Designing a minibinder for ribosomal protein bS6

A tryptophan sits on a strand of bS6, a small ribosomal subunit protein, here from Acidobacteriota. Around it lie aliphatic side chains, tyrosines and charged residues, which together form the site for a helical minibinder of 77 residues.

Target sequence: MNTYESVFISAPTVAPEAYEQLVGHFEEVITKNGGTVHNTIRWGRRQLAYEIKKFRDGIYTIFEMEAPGDIIKELERQYRLNESIIKFLTVKTERKKKLIQKGTAKRQAKQEARQKRKARKASSDN

Starting binder: NEFLEEKRAKYKEQLENGEISPAMAIIKMEGAYAQIPPEEYAKELGLPPDMSPEEIEDYKYNNSEKYAKKVLEEMLQ

This is the structural model for those sequences.
């Protein structure tokens, strides 16, 4: 079991209902092949850095997931078969706990220095 | 390339602070790559410097996992 982030970018012409059907379909591909979707981030419509398949923007979706490595090949195969998907990428990630712990340690050190004079937020998401 | 190294350092810090995810860091780094000449971008990927922008994008499409890993690892150096 490895932790992944899988991103797909849909054509901007995909209607909202069709977009949600795409998200649900790919979530099912992940779960039916033995993976787990921990979070689905609907990043929204964003400009592309460059034109892809005649589009200058797209609709970004990120799956935070845990899966055996062979499932990623099937997920990307399904992305490639779908004409509404203009780009995708998948990244093997360290467990989120390690990243959170590293960021927490940095914020705690900064917070301790701050508390000598005055209070400050513990993290940007609070 | 000093521009790319500045962007890598920025996104590495944001990634380590938990402000962005690994995938978002790669996406942001692609925005930086789009701002340099194609021959420099090809060199950064270990590709022939005379490769056209279209050929670079075909490489990325056909080598998606390898490309993503390379970009992320270079940020985390």
């Amino acid at each position: 079991m490895n932790t992944y982030e899988s991103v797909f970018i849909s054509a901007p012409t995909v209607a909202p209902e069709a977009y949600e059907q795409l998200v649900g379909h790919f979530e099912e591909v992940i779960t039916k092949n033995g993976g787990t979707v921990h979070n689905t981030i609907r990043w929204g419509r964003r400009q592309l850095a460059y034109e892809i398949k005649k589009f200058r923007d797209g609709i970004y979706t990120i799956f935070e997931m845990e899966a055996p490595g062979d499932i990623i090949k099937e997920l990307e195969r399904q992305y490639r078969l779908n004409e509404s998907i203009i780009k995708f990428l998948t990244v093997k990630t360290e467990r989120k706990k390690k990243l959170i712990q590293k960021g927490t340690a940095k914020r705690q050190a900064k917070q301790e220095a701050r508390q000598k004079r005055k209070a400050r937020k513990a993290s940007s998401d609070n | 390339n000093e521009f790319l190294e500045e962007k890598r350092a920025k996104y590495k810090e944001q990634l380590e602070n938990g402000e962005i995810s690994p995938a978002m860091a790669i996406i942001k780094m692609e925005g930086a790559y789009a701002q340099i000449p194609p021959e420099e971008y090809a060199k950064e990927l270990g590709l022939p410097p005379d490769m056209s922008p279209e050929e670079i994008e075909d490489y990325k499409y056909n080598n998606s996992e390898k490309y993503a890993k390379k970009v992320l690892e270079e940020m985390l150096q």

All structures and binding effects here are computed estimates that only experiments could confirm. Each variant edits the parent, meaning the best binder so far, and is compared with it.

1. The binder's Met24, on helix 2, rests against the target's Trp43 and Ile62. What does Met24Phe do to binding? Result: It leaves predicted binding about unchanged. The ring keeps Trp43 but loses Ile62, while the binder's Glu16 and Leu76 pick up the target's Leu99. These gains and losses may cancel, and the edit is not kept.

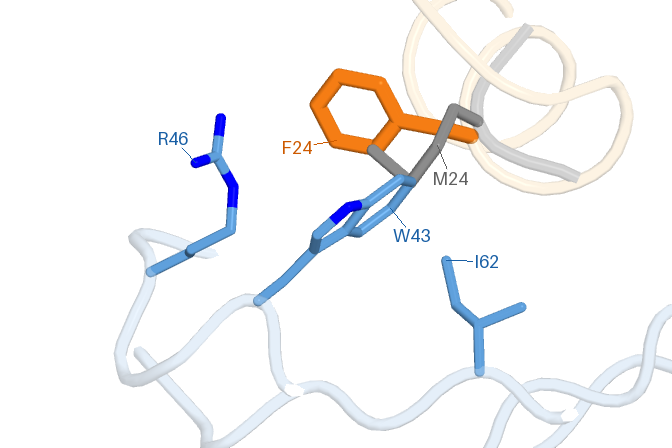
Met24Phe near the target's Trp43, Arg46 and Ile62, with the old side chain gray, the new one orange and target residues blue. Only one of the repeated predictions is pictured each time, with dashes for its possible hydrogen bonds; a bond that most other predictions lack is treated as absent in the text.

2. The binder's Ala23, also on helix 2, touches the target's Glu5 and hydrogen-bonds to it through the backbone. Does Ala23Tyr affect binding at all? Result: Yes, it is predicted to weaken it greatly. No reliable bound arrangement emerges. A tyrosine ring probably cannot fit where the helix comes so close to the target's strands.

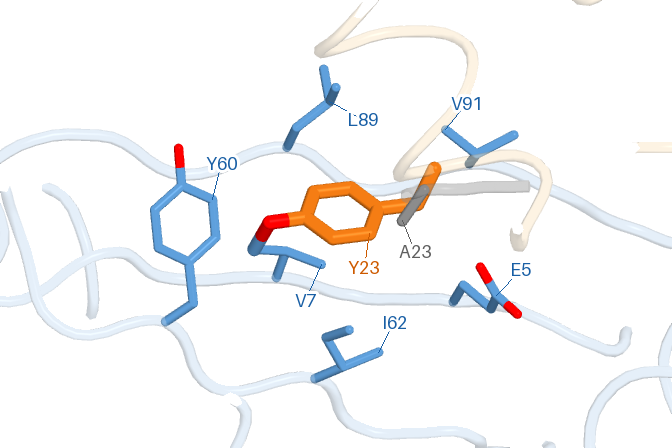
Ala23Tyr with the target's Glu5, Val7, Tyr60, Ile62, Leu89 and Val91.

3. Met24Gln puts an amide in place of the binder's methionine against the target's Trp43 and Ile62. What is the binding outcome? Result: A large predicted improvement, and this variant becomes the parent. Gln24 keeps both partners as the binder shifts position. Its Ala23 reaches the target's Ile62, and its Lys28 meets Trp43, though near the like-charged Arg46. The binder's Lys60 loses its hydrogen bond to the target's Tyr50. Glutamine may suit a partly exposed spot, offering methionine's reach with a tip that tolerates water.

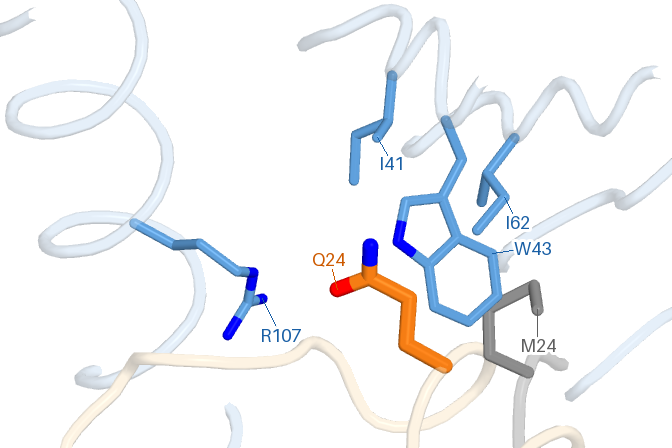
Met24Gln with the target's Ile41, Trp43, Ile62 and Arg107.

4. On helix 4, the binder's Tyr61 leans on the target's Phe88. Is binding better after Tyr61Thr, or not? Result: Not better; the prediction is about level, and the parent stays. Threonine still touches Phe88, suggesting that the ring is dispensable. The binder's Ile20 loses a backbone hydrogen bond to the target's Arg107, and its Ala23 leaves Ile62, at little apparent cost.

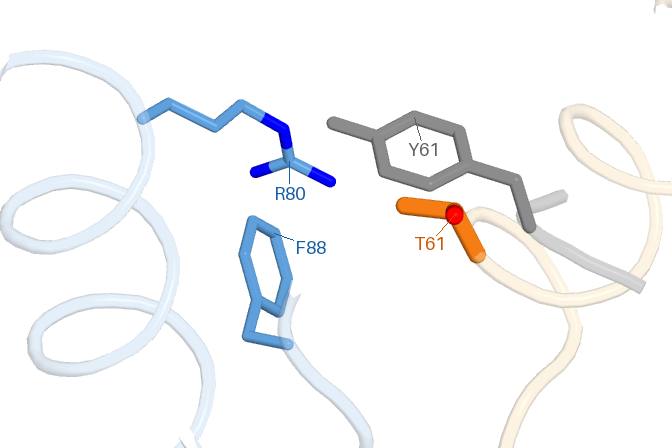
Tyr61Thr with the target's Arg80 and Phe88.

5. Gln24Ala trims the binder side chain lying on the target's Trp43 and Ile62 to a methyl group. Is this variant at least as good as the parent? Result: No, it falls far short in the prediction, with no dependable placement on the target. Methionine, phenylalanine and glutamine all reach Trp43, so alanine is probably too short to support this patch.

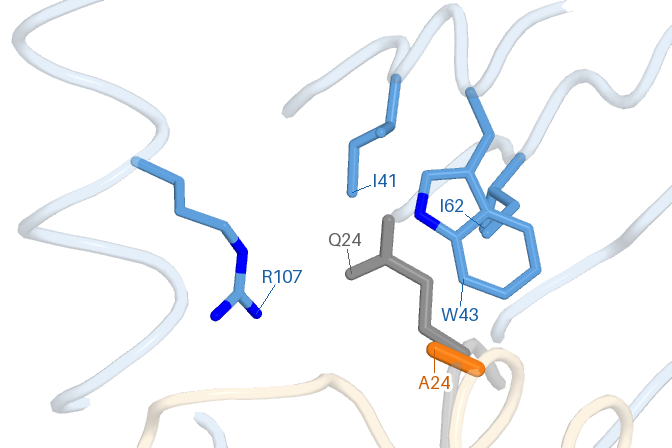
Gln24Ala with the target's Ile41, Trp43, Ile62 and Arg107.

6. The binder's Ala23 now touches the target's Ile62 as well as Glu5. What does Ala23Leu do to binding? Result: It impairs predicted binding. Leucine preserves the Glu5 contacts and spreads onto the target's Ser6, Val7, Leu89 and Val91, losing Ile62. Touching more residues need not mean fitting better: as with tyrosine, the bulk probably keeps the helix from seating well.

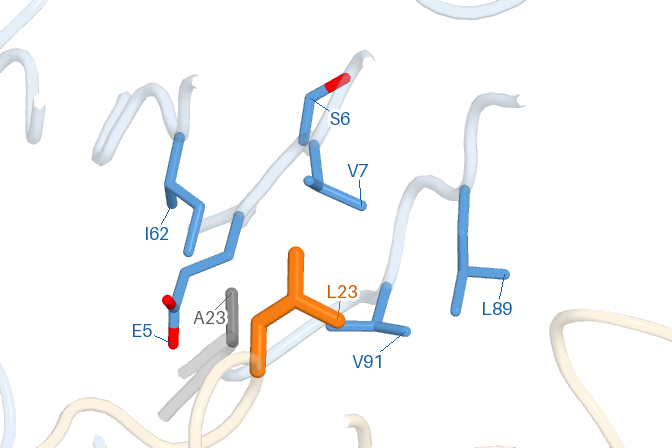
Ala23Leu with the target's Glu5, Ser6, Val7, Ile62, Leu89 and Val91.

7. A turn further along helix 2, the binder's Ile27 nestles among the target's Val7, Trp43 and Tyr60. Does Ile27Val change binding at all? Result: Not really, it is computed to be neutral and is not kept. Valine loses Val7 but holds both aromatics. The binder's Glu30 gains a hydrogen bond to the target's Tyr50, and its Lys69 touches Leu89. A smaller branched side chain seems adequate.

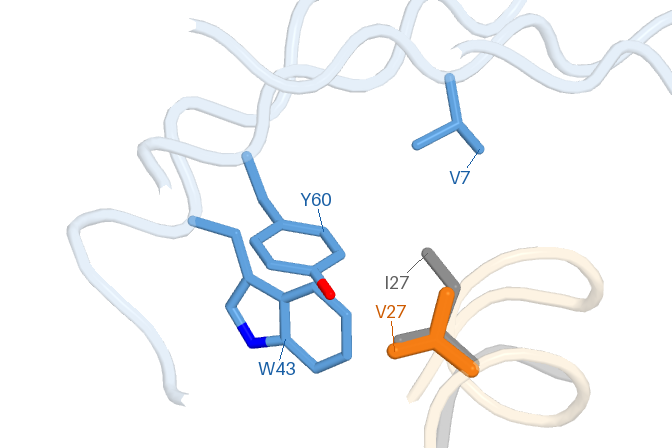
Ile27Val with the target's Val7, Trp43 and Tyr60.

8. The binder's Gly18, in a loop, only grazes Gly103, Lys106 and Arg107 on a target helix. What is the binding outcome of Gly18Ala? Result: No meaningful predicted shift, so glycine stays. Alanine brushes the same residues, and the binder's Ala23 loses the target's Ile62. The added methyl group seems to find little to grip.

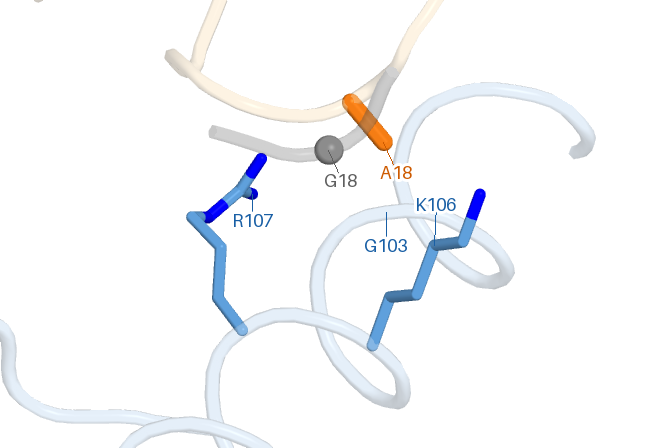
Gly18Ala with the target's Gly103, Lys106 and Arg107.

9. The binder's Tyr41, on helix 3, has no lasting contact with the target. Is binding better after Tyr41Ile? Result: No, it is predicted to be worse. Isoleucine makes no lasting contact either. The binder's Ile20 and Ala23 lose the target's Arg107 and Ile62, respectively, but the same losses were harmless in variant 4, so contacts do not explain the drop. The tyrosine may support the binder's own fold.

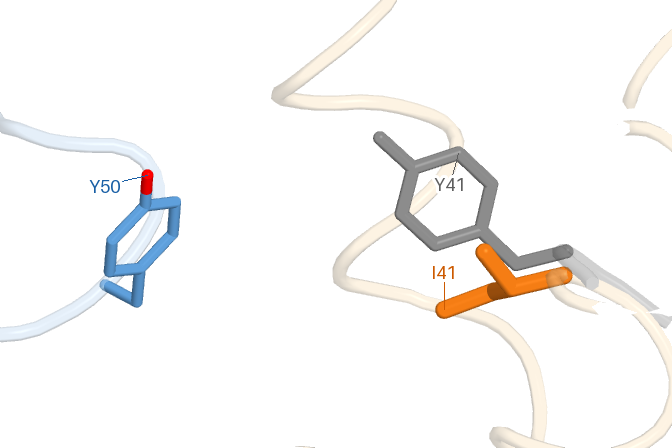
Tyr41Ile with the target's Tyr50.

10. Ile27Met places a longer, unbranched side chain where the binder's isoleucine meets the target's Val7, Trp43 and Tyr60. Does this variant at least match the parent? Result: No, its predicted binding falls short. Methionine trades Val7 for the target's Leu89, which the binder's Ile26 and Tyr67 also reach, while its Tyr61 meets Arg80. Valine gave up Val7 harmlessly, so methionine's length or flexibility is the likelier problem.

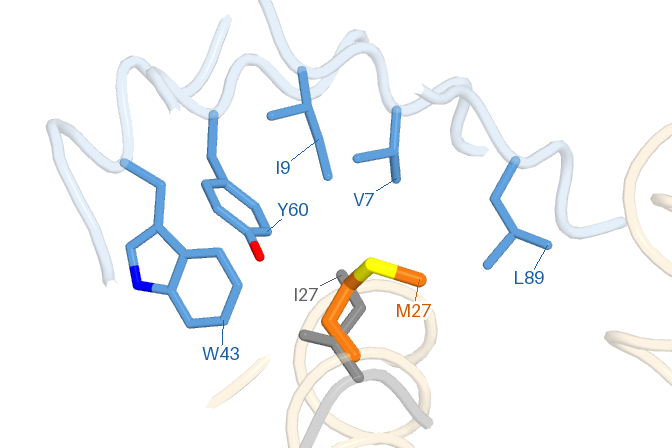
Ile27Met with the target's Val7, Ile9, Trp43, Tyr60 and Leu89.

11. The binder's Lys69, on helix 4, has no consistent partner on the target. What does Lys69Arg do to binding? Result: It enhances predicted binding, giving a new parent. Arginine hydrogen-bonds to the backbone of the target's Thr90. Its longer side chain and broad guanidinium group probably reach this strand more readily than lysine's amine does.

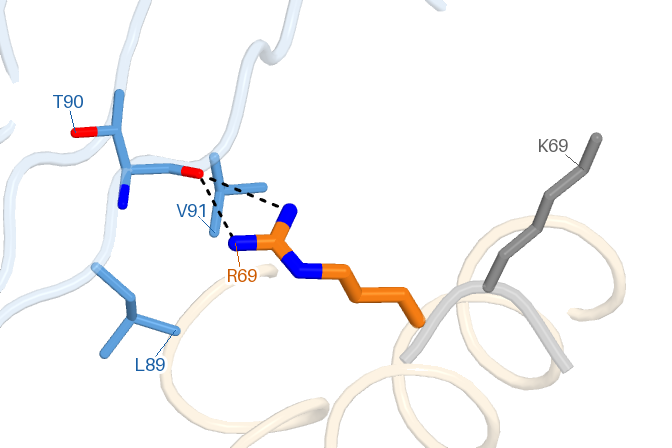
Lys69Arg with the target's Leu89, Thr90 and Val91, the old binder overlaid on the new pose.

12. In this parent, the binder's Tyr61 lies against the target's Tyr50, while its Lys70, also on helix 4, has no stable target contact. Does Tyr61Thr/Lys70Glu affect binding? Result: Yes, it is predicted to strengthen it, and both edits are carried forward. Thr61 keeps Tyr50 and Glu70 finds no partner, so contacts leave the gain unexplained. Added negative charge might suit this basic target. However, Tyr61Thr was neutral only in an earlier parent and Lys70Glu is untested alone, so neither can take the credit.

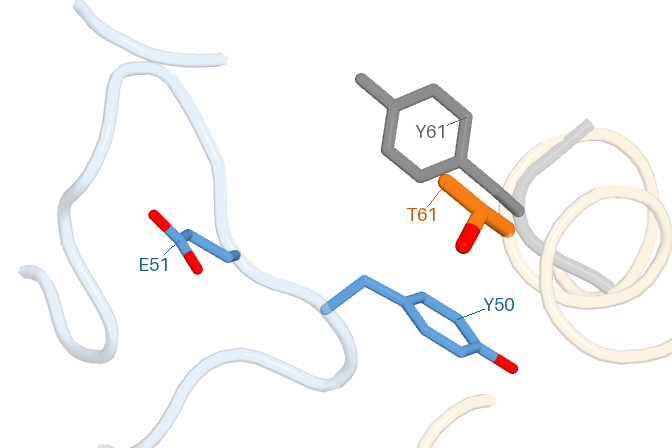
Tyr61Thr with the target's Tyr50 and Glu51.

13. The binder's Lys60, on helix 4, now has no regular target partner, and its Thr61 touches the target's Tyr50. What is the binding outcome of Lys60Leu/Thr61Ser? Result: A large predicted reduction. Both new residues merely skim Tyr50. The binder's Glu65 loses its salt bridge to the target's Lys87, and its Arg69 loses Thr90. New contacts from the binder's Leu15 and Glu16 to the target's Ile100, Gly103 and Thr104 do not compensate. Helix 4 seems to slip, and either edit could be responsible.

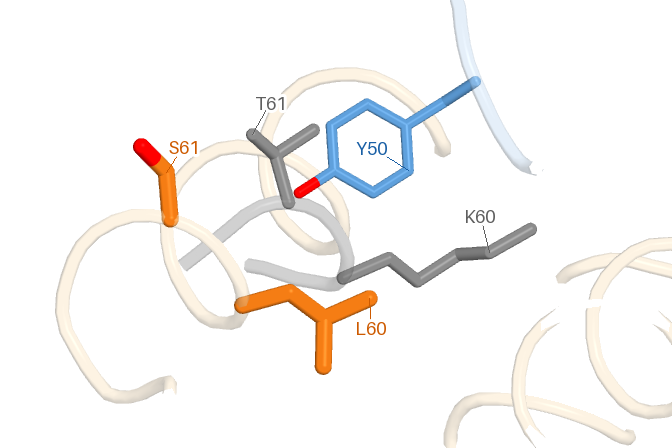
Lys60Leu/Thr61Ser with the target's Tyr50, the old binder overlaid on the new pose.

14. Lys60Glu reverses the charge of that same unpartnered binder lysine. Is binding better afterward, or not? Result: No, it is computed to be far worse. Glu60 forms a salt bridge with the target's Lys87, but the binder's Glu65 loses its own. The binder's Thr61 and Arg69 also let go of the target's Tyr50 and Thr90. The new pair may compete with the old one and draw helix 4 out of place.

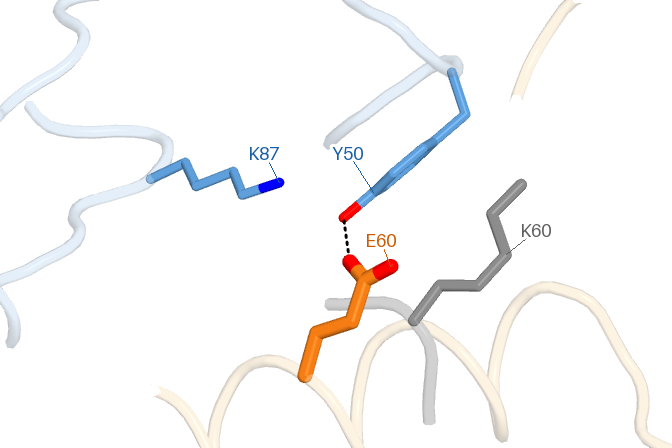
Lys60Glu with the target's Tyr50 and Lys87, the old binder overlaid on the new pose.

15. The binder's Glu19 sits in a loop without a persistent target contact. Is Glu19Ser at least as good as the parent? Result: Yes, it roughly matches it in the prediction, but does not replace it. Serine also stays clear of the target, so the charge here seems to contribute little.

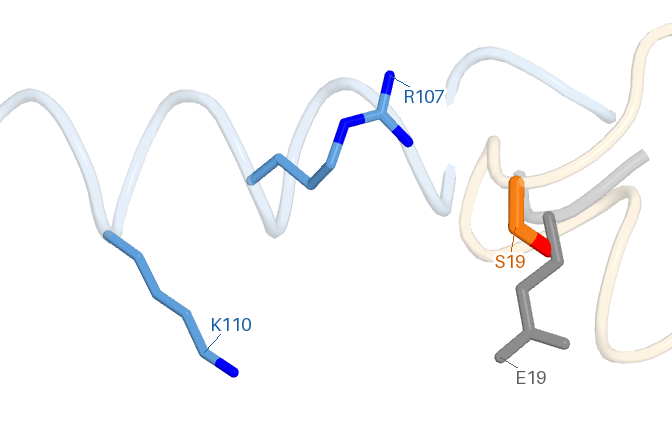
Glu19Ser with the target's Arg107 and Lys110.

16. On helix 2, the binder's Glu30 touches the target's Ala49 and forms a salt bridge with Lys87; its Ser64, on helix 4, has no steady partner. What does Glu30Leu/Ser64Phe do to binding? Result: It severely impairs predicted binding. Leu30 hardly reaches Ala49, while Phe64 presses on the target's Lys87 and Leu89. The binder's Gln24, Ala68 and Leu76 gain the target's Ile41, Leu89 and Arg95, respectively, but its Glu65 and Arg69 lose their polar links. Stripping Lys87 of its acidic partners is probably costly, though the two edits cannot be separated.

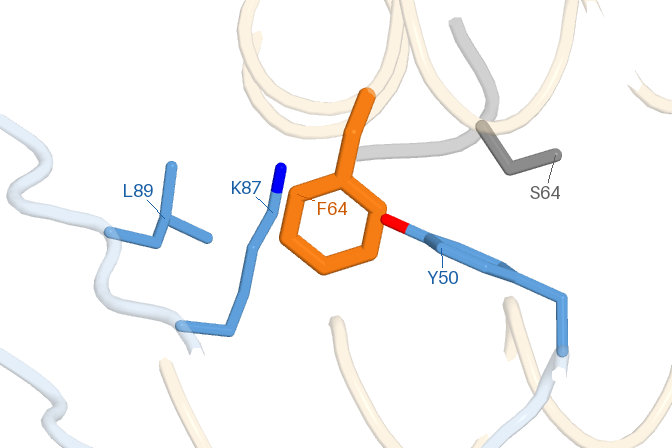
Ser64Phe with the target's Tyr50, Lys87 and Leu89, the old binder overlaid on the new pose.

The best design is variant 12, carrying Met24Gln/Tyr61Thr/Lys69Arg/Lys70Glu. It is predicted to bind far better than the starting binder, and its interface is modelled with confidence.

Final binder: NEFLEEKRAKYKEQLENGEISPAQAIIKMEGAYAQIPPEEYAKELGLPPDMSPEEIEDYKTNNSEKYAREVLEEMLQ

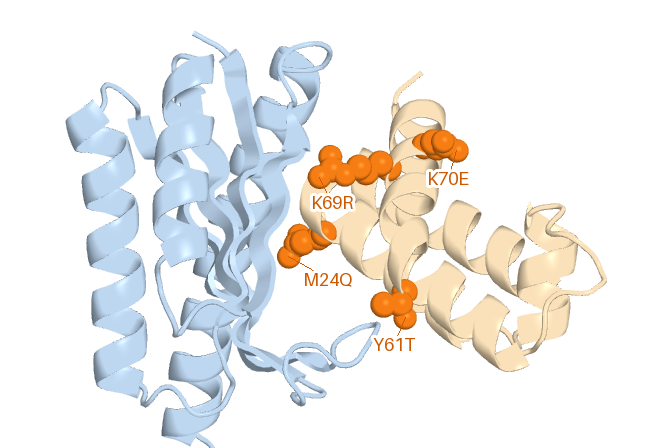
The whole final complex, with the target pale blue, the binder pale orange and side chains that differ from the start as orange spheres.

The predictions favor a binder whose helix 2 lies close against the target's strands. Binder position 23 does best as a small alanine, with its backbone and neighboring Ser21 hydrogen-bonding to the target's Glu5. Position 24 needs enough length to reach the target's Trp43, and glutamine leads those tried. Position 27 prefers a branched isoleucine or valine against the target's Trp43 and Tyr60.

Around this core, the predictions favor polar links: the binder's Glu30 and Glu65 to the target's Lys87, Arg69 to the backbone of the target's Thr90, and Glu73, never varied, to the target's Arg95. The binder's Thr61 and Glu70 are supported as a pair, while loop positions 18 and 19 tolerate the modest changes tried.

The predictions argue against bulk at binder position 23, alanine at 24, methionine at 27, isoleucine at 41 and glutamate at 60. They also disfavor adding contacts at the expense of the existing links to the target's Lys87 and Thr90.